User: The target is a MerR-family DNA-binding transcriptional regulator: MTTGERPHAQDRQDRSASGTHLLSIGQLARQTGESIKAIRYWTDRGLLTCTRRPSGYRTYPVMSGSQVRFIRSAQAAGFSLDAVQQVLAIRQAGEQPCEHVKAELEAHLSAVRAQIAHLQALEVQVQARLAWAHQHPDPPCNGAGCVYLDVPQGA
The starting design is a 69-residue minibinder: SEAARAYKATSVVFKAVDPEGIRVYSKYKRLVAAGKGDSAEGRRVKKISSELQDLLEDLLNELEILAAQ
Where do they meet?

Expert: Every structure and binding outcome here is computed, and none is measured. The binder's second helix faces an arginine-rich surface. Its D54 and E57 form salt bridges with target R40 and R58, its D58 with R40, and its E64 with R30. The first helix lies against the target's P54–S55 loop and neighboring strands. Each variant is compared with the template, the best design so far.

User: After G21T/Q53Y, how well does this binder bind?

Expert: Much less well, the prediction says, with no reliable placement on the target. In the template, binder G21 grazes target S55, while Q53 hydrogen-bonds to the backbone of target S55 and Y57. Larger side chains may crowd this loop, though neither mutation is isolated.

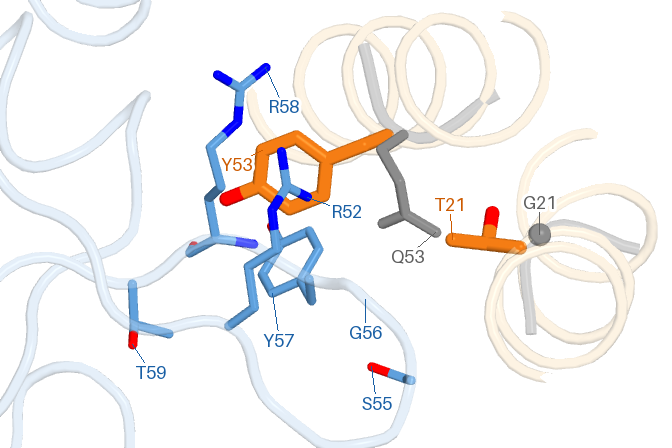
Q53Y/G21T is overlaid on the template pose near target S55, G56 and Y57, with old side chains gray, new ones orange and target residues blue. Throughout, dashed lines are the polar contacts of just the one model drawn; the description keeps to bonds found in a majority of the models.

User: Would E57S/E64N be a stronger or a weaker candidate?

Expert: Far weaker, by prediction. Binder E57 pairs with target R40 and R58, and E64 with target R30. Shorter, neutral side chains cannot make those salt bridges, which may explain why no dependable complex emerges.

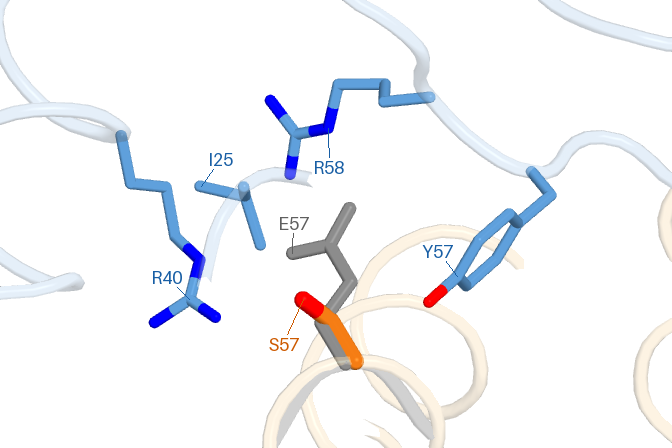
E57S is overlaid on the template pose near target I25, R40 and R58.

User: Does I22K/N61R bind less or more avidly than the template?

Expert: Far less avidly, as modelled, and its position is uncertain. Binder I22 rests on target S55, while N61 hydrogen-bonds to target R30 and touches I36. Both mutations add positive charge, which this arginine-rich site plausibly repels.

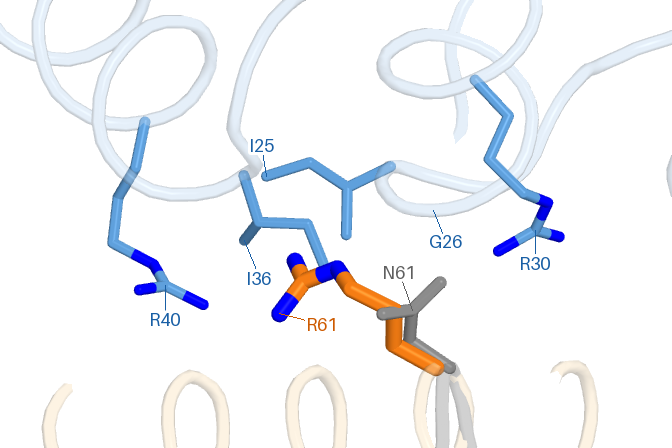
N61R is superimposed near target R30 and I36.

User: Should D54Y/E57Y be considered a gain-of-binding variant?

Expert: No, a large loss is predicted, with no settled pose. Both original acids engage target R40 and R58. Tyrosine can stack against arginine, but here its bulky, neutral ring seems a poor substitute for a carboxylate.

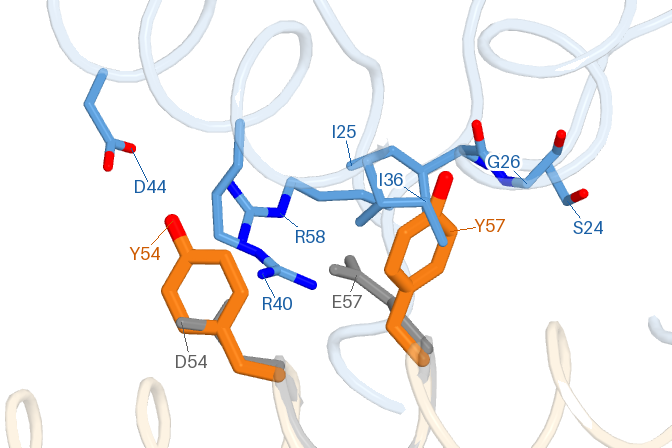
D54Y/E57Y is superimposed near target R40 and R58.

User: Does K29I/N61M strengthen binding?

Expert: No, predicted binding gets much weaker, and the docking is unresolved. Binder K29 hydrogen-bonds to the backbone of target P54, and N61 to target R30. Hydrophobic replacements presumably forfeit these polar links on both helices.

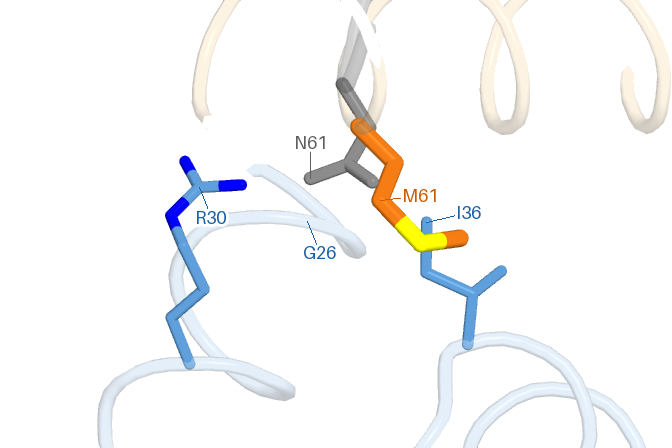
N61M is superimposed near target G26, R30 and I36.

User: How does binding shift, if at all, with E57N/D58F?

Expert: Sharply downward in the prediction, which yields no trustworthy arrangement. Binder E57 and D58 both pair with target R40, and E57 also reaches target R58. Removing their charges probably leaves those arginines poorly compensated.

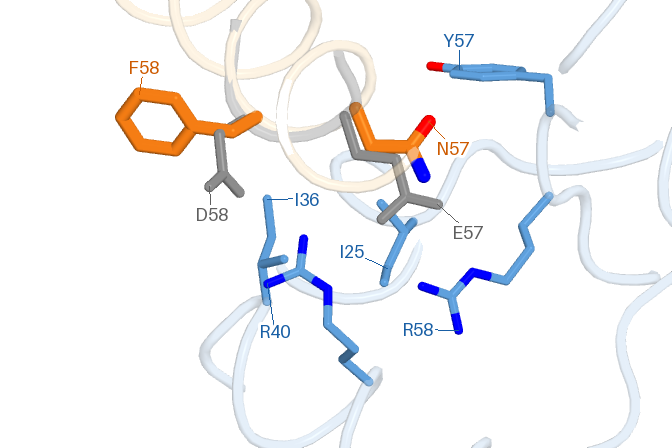
E57N/D58F is overlaid near target I36, R40 and R58.

User: How well does the binder do after G21D/D54T?

Expert: It is expected to bind far less well, with no clear placement. Threonine gives up binder D54's salt bridges to target R40 and R58. The new aspartate preserves net charge but sits on the first helix, where glycine skims target S55, so the location of a charge may matter more than the total.

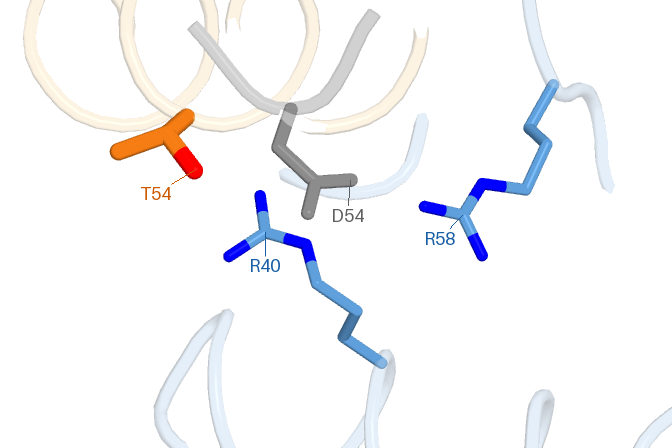
D54T is superimposed beside target R40 and R58.

User: Is I22L/D54V a stronger or a weaker candidate?

Expert: Much weaker, it seems from the prediction, which cannot place it reliably. Leucine is a conservative swap for binder I22 against target S55, whereas valine removes D54's pairing with target R40 and R58. The lost acid is the likelier cause, though it is not tested alone.

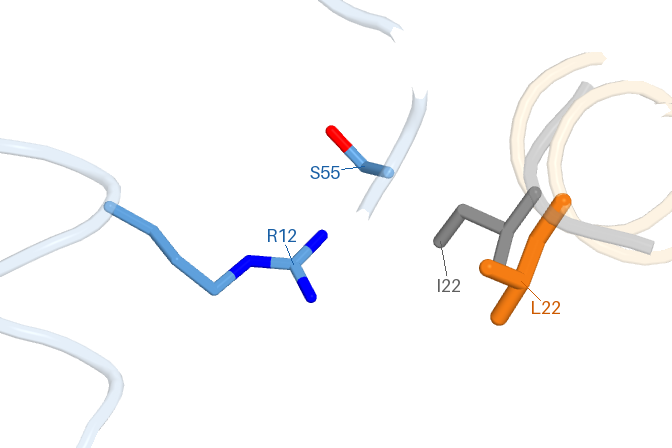
I22L is overlaid near target R12 and S55.

User: Would Y25F/E57N bind less or more avidly?

Expert: Far less avidly, by prediction, with no convincing pose. Binder Y25 lies across target R52, P54, S55 and G56, and phenylalanine retains its ring. Suspicion therefore falls more on losing E57's salt bridges, although the missing hydroxyl could contribute.

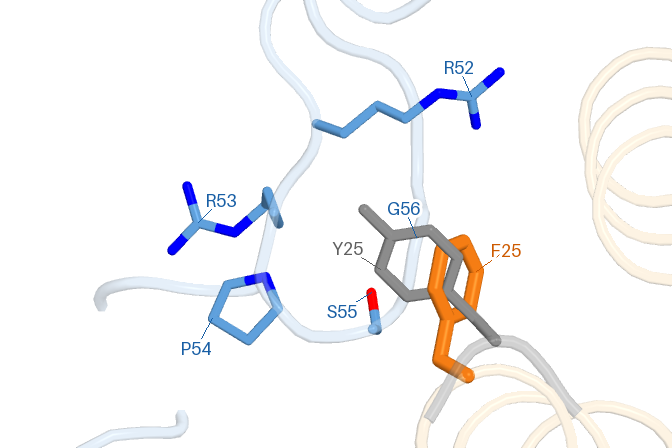
Y25F is superimposed beside target R52 through G56.

User: Does D54S/E57S count as a gain-of-binding variant?

Expert: No, computed binding drops steeply and the complex is ill-defined. Small serines fail where bulky tyrosines also fail, suggesting that target R40 and R58 need negative charge opposite them.

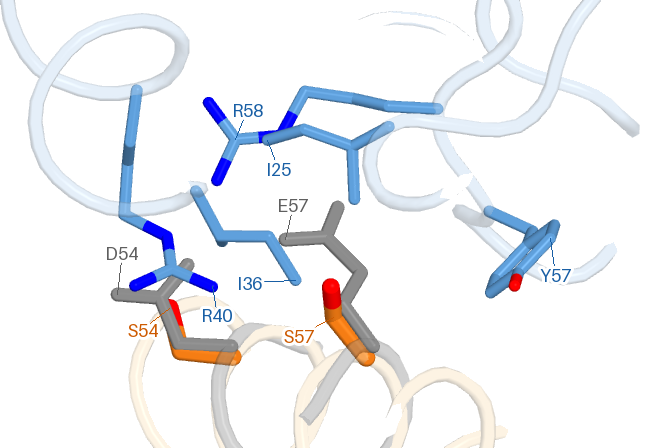
E57S/D54S is overlaid near target I25, R40 and R58.

User: Does A4S/Y25S strengthen binding to the target?

Expert: Yes, predicted binding strengthens, and this becomes the template. Binder position 4 has no consistent target contact before or after. At position 25, serine only brushes target P54 and S55, giving up the ring's broad contact, and the binder shifts. Its F14 now meets target Y57, its D18 hydrogen-bonds to target S55, and its I22 reaches target P54, while Q53 loses its bond to the S55 backbone. The smaller side chain may let the first helix reseat, but A4S cannot be ruled out as a contributor.

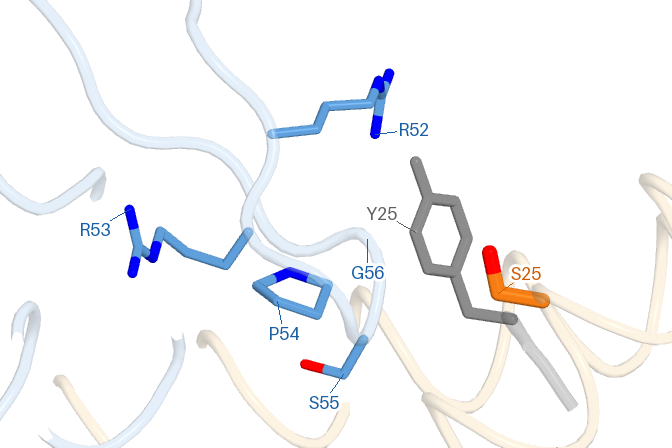
Y25S is shown beside target P54, S55 and G56.

User: Which way does binding move, if at all, with D18I/D58E?

Expert: Far downward, as computed, leaving no dependable pose. Isoleucine cannot keep binder D18's new hydrogen bond to target S55. Glutamate keeps D58's charge, but its extra length may fit target R40 less well.

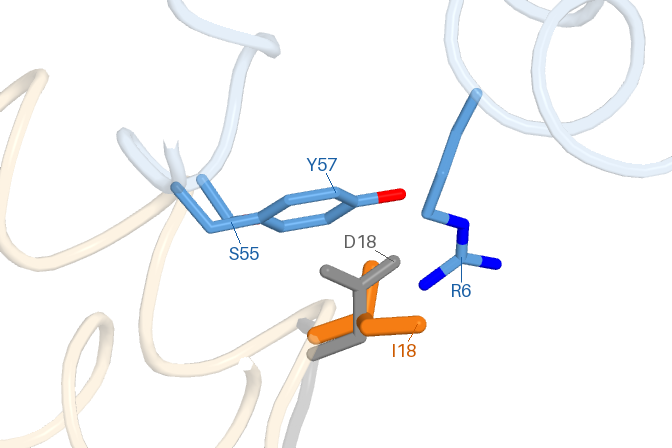
D18I is superimposed near target S55 and Y57.

User: After P19V/E64W, how well does it bind?

Expert: Probably much less well, with the predicted docking unresolved. Binder P19 has no regular target partner, but in this template E64 hydrogen-bonds to target S24, leans on Q27 and pairs with R30. Tryptophan likely disrupts that polar cluster, and replacing proline could also alter the first helix's shape.

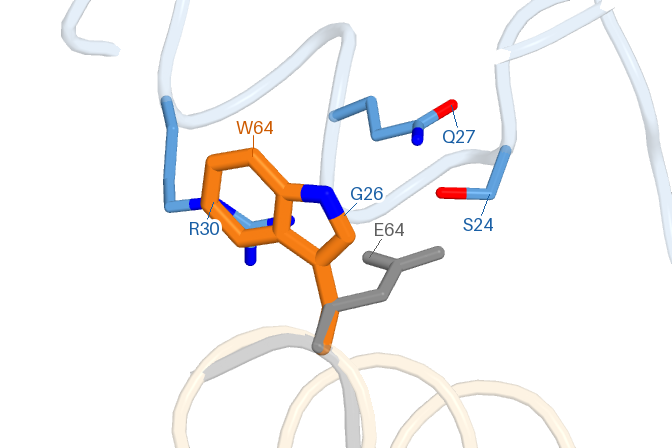
E64W is overlaid near target S24, Q27 and R30.

User: Would S25Q/Q53Y make a stronger or a weaker candidate?

Expert: Far weaker, as modelled. Binder Q25 touches target G56, where serine skims P54 and S55. Binder Y53 trades glutamine's hydrogen bond to target R52 for one to the S55 backbone. The pose shifts, restoring binder K29's bond to target P54 but undoing the contacts that binder F14, D18 and I22 gain with A4S/Y25S. Those losses apparently outweigh the new local contacts.

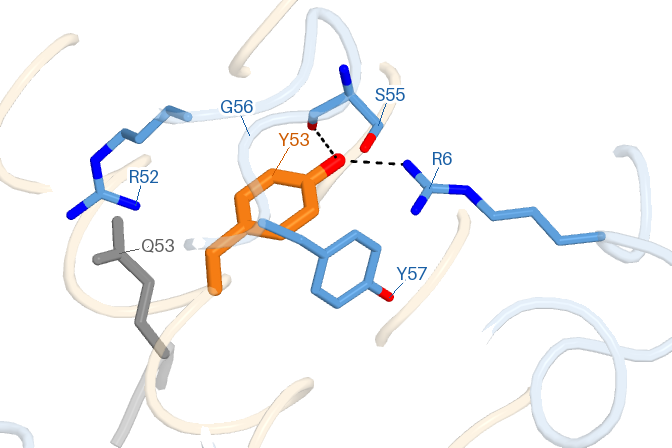
Q53Y is shown with target R52, S55, G56 and Y57.

User: Is D58L/E64R a less or a more avid binder than the template?

Expert: Much less avid, by prediction, and not reliably placed. Leucine removes binder D58's salt bridge to target R40, while arginine at 64 puts a positive charge opposite target R30, plausibly turning attraction into repulsion.

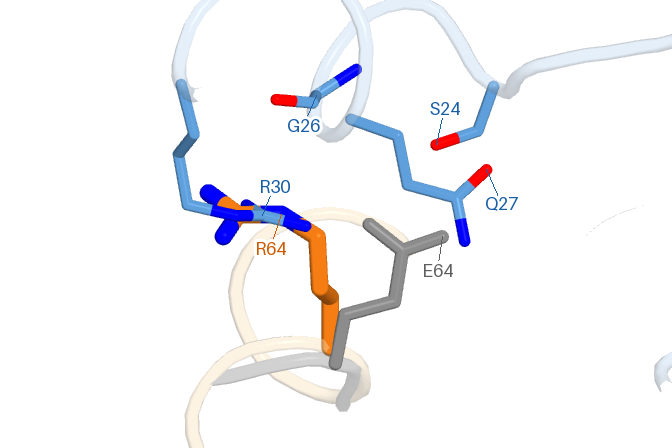
E64R is superimposed near target S24, Q27 and R30.

User: Should D18R/E64D be classed as gaining binding?

Expert: No, it is expected to lose heavily, and no clear pose emerges. Arginine reverses the charge and adds bulk where binder D18 bonds to target S55. Aspartate at 64 stays acidic but may fall short of target S24 and R30. Either could be responsible.

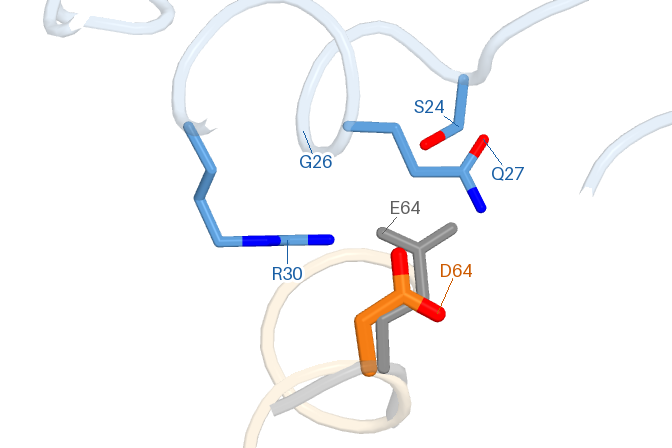
E64D is overlaid beside target S24, Q27 and R30.

User: Does I22V/S25Y make binding stronger?

Expert: Yes, modelled binding strengthens, and this becomes the template. Binder V22 keeps isoleucine's contacts with target P54 and S55, while the restored Y25 rests against target S55 and G56, replacing serine's faint touch. The binder's F14 and D18 contacts persist. Tyrosine is thus compatible with this pose, perhaps because the smaller valine leaves room, though the contacts alone do not establish that.

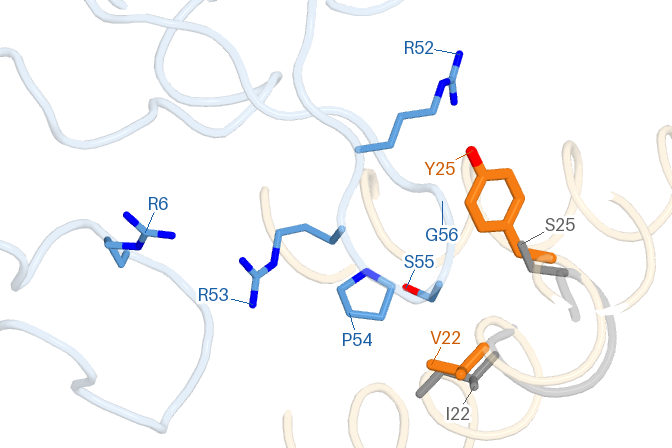
S25Y/I22V is shown beside target P54, S55 and G56.

User: How, if at all, does D54W/L56F shift binding?

Expert: Steeply downward, by prediction. Binder W54 keeps the backbone hydrogen bond and packing with target R40 but loses the salt bridges to R40 and R58. Binder F56 touches target S55 as well as leucine's partner Y57, while binder L60 loses contact with Y57. Added aromatic surface seems not to repay these losses.

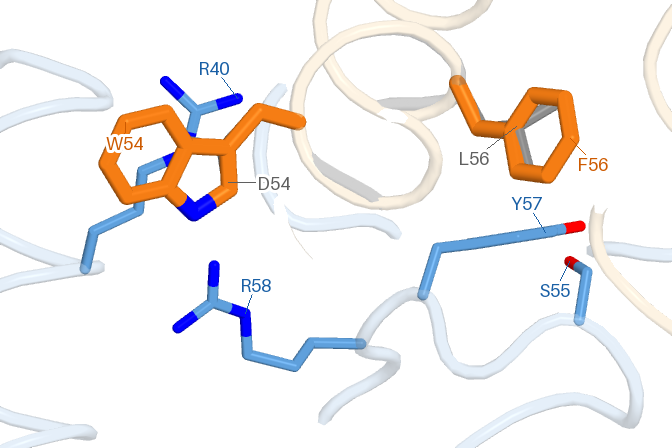
D54W/L56F is shown with target R40, S55, Y57 and R58.

User: After V45I/Q53I, how well does this binder bind?

Expert: Far less well, the prediction suggests, with its placement uncertain. Binder V45 makes no lasting target contact, whereas Q53 hydrogen-bonds to target R52 and lies against G56 and Y57. Losing that amide is the more direct explanation, although V45I could affect the binder's own packing.

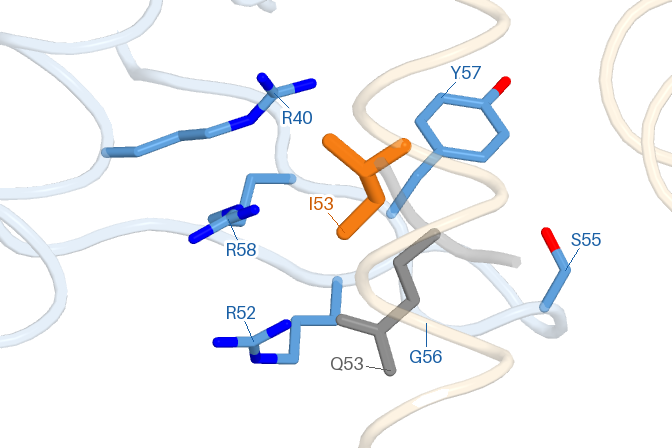
Q53I is superimposed near target R52, G56 and Y57.

User: Which design is best overall?

Expert: The template reached through A4S/Y25S and then I22V/S25Y: SEASRAYKATSVVFKAVDPEGVRVYSKYKRLVAAGKGDSAEGRRVKKISSELQDLLEDLLNELEILAAQ
Position 25 returns to tyrosine, so the net change is A4S/I22V. This design is predicted to bind far better than the start, with a confidently modelled interface.

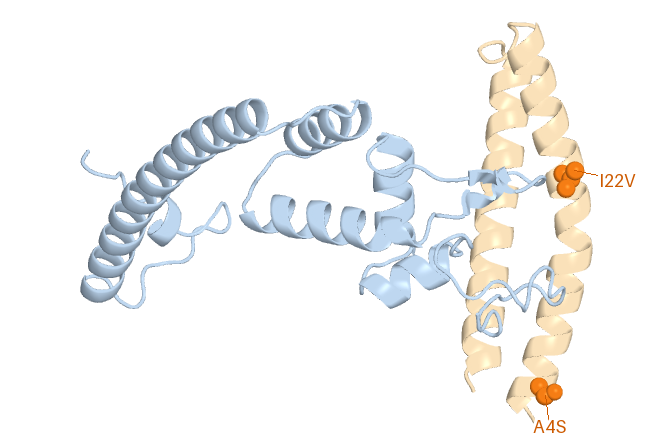
The final complex shows the target in pale blue, the binder in pale orange, and the side chains changed by A4S/I22V as orange spheres.

User: What does this target want from a binder?

Expert: The predictions favor an acidic second helix, with D54 and E57 facing target R40 and R58, D58 facing target R40, and E64 reaching target R30 and S24. Beside these, the binder's amides Q53 and N61 hydrogen-bond to target R52 and R30 respectively, and its hydrophobic F14, L56 and L60 gather around target Y57. Along the target's P54–G56 stretch, the favored first helix offers a hydrogen-bond acceptor at D18, a compact hydrophobic side chain at V22 and, alongside that valine, the ring of Y25.

Because the mutations come in pairs, each position's role remains an inference. Taken together, the predictions argue against neutralizing the acids, adding positive charge at the interface, or trading hydrogen-bonding side chains for hydrophobic bulk.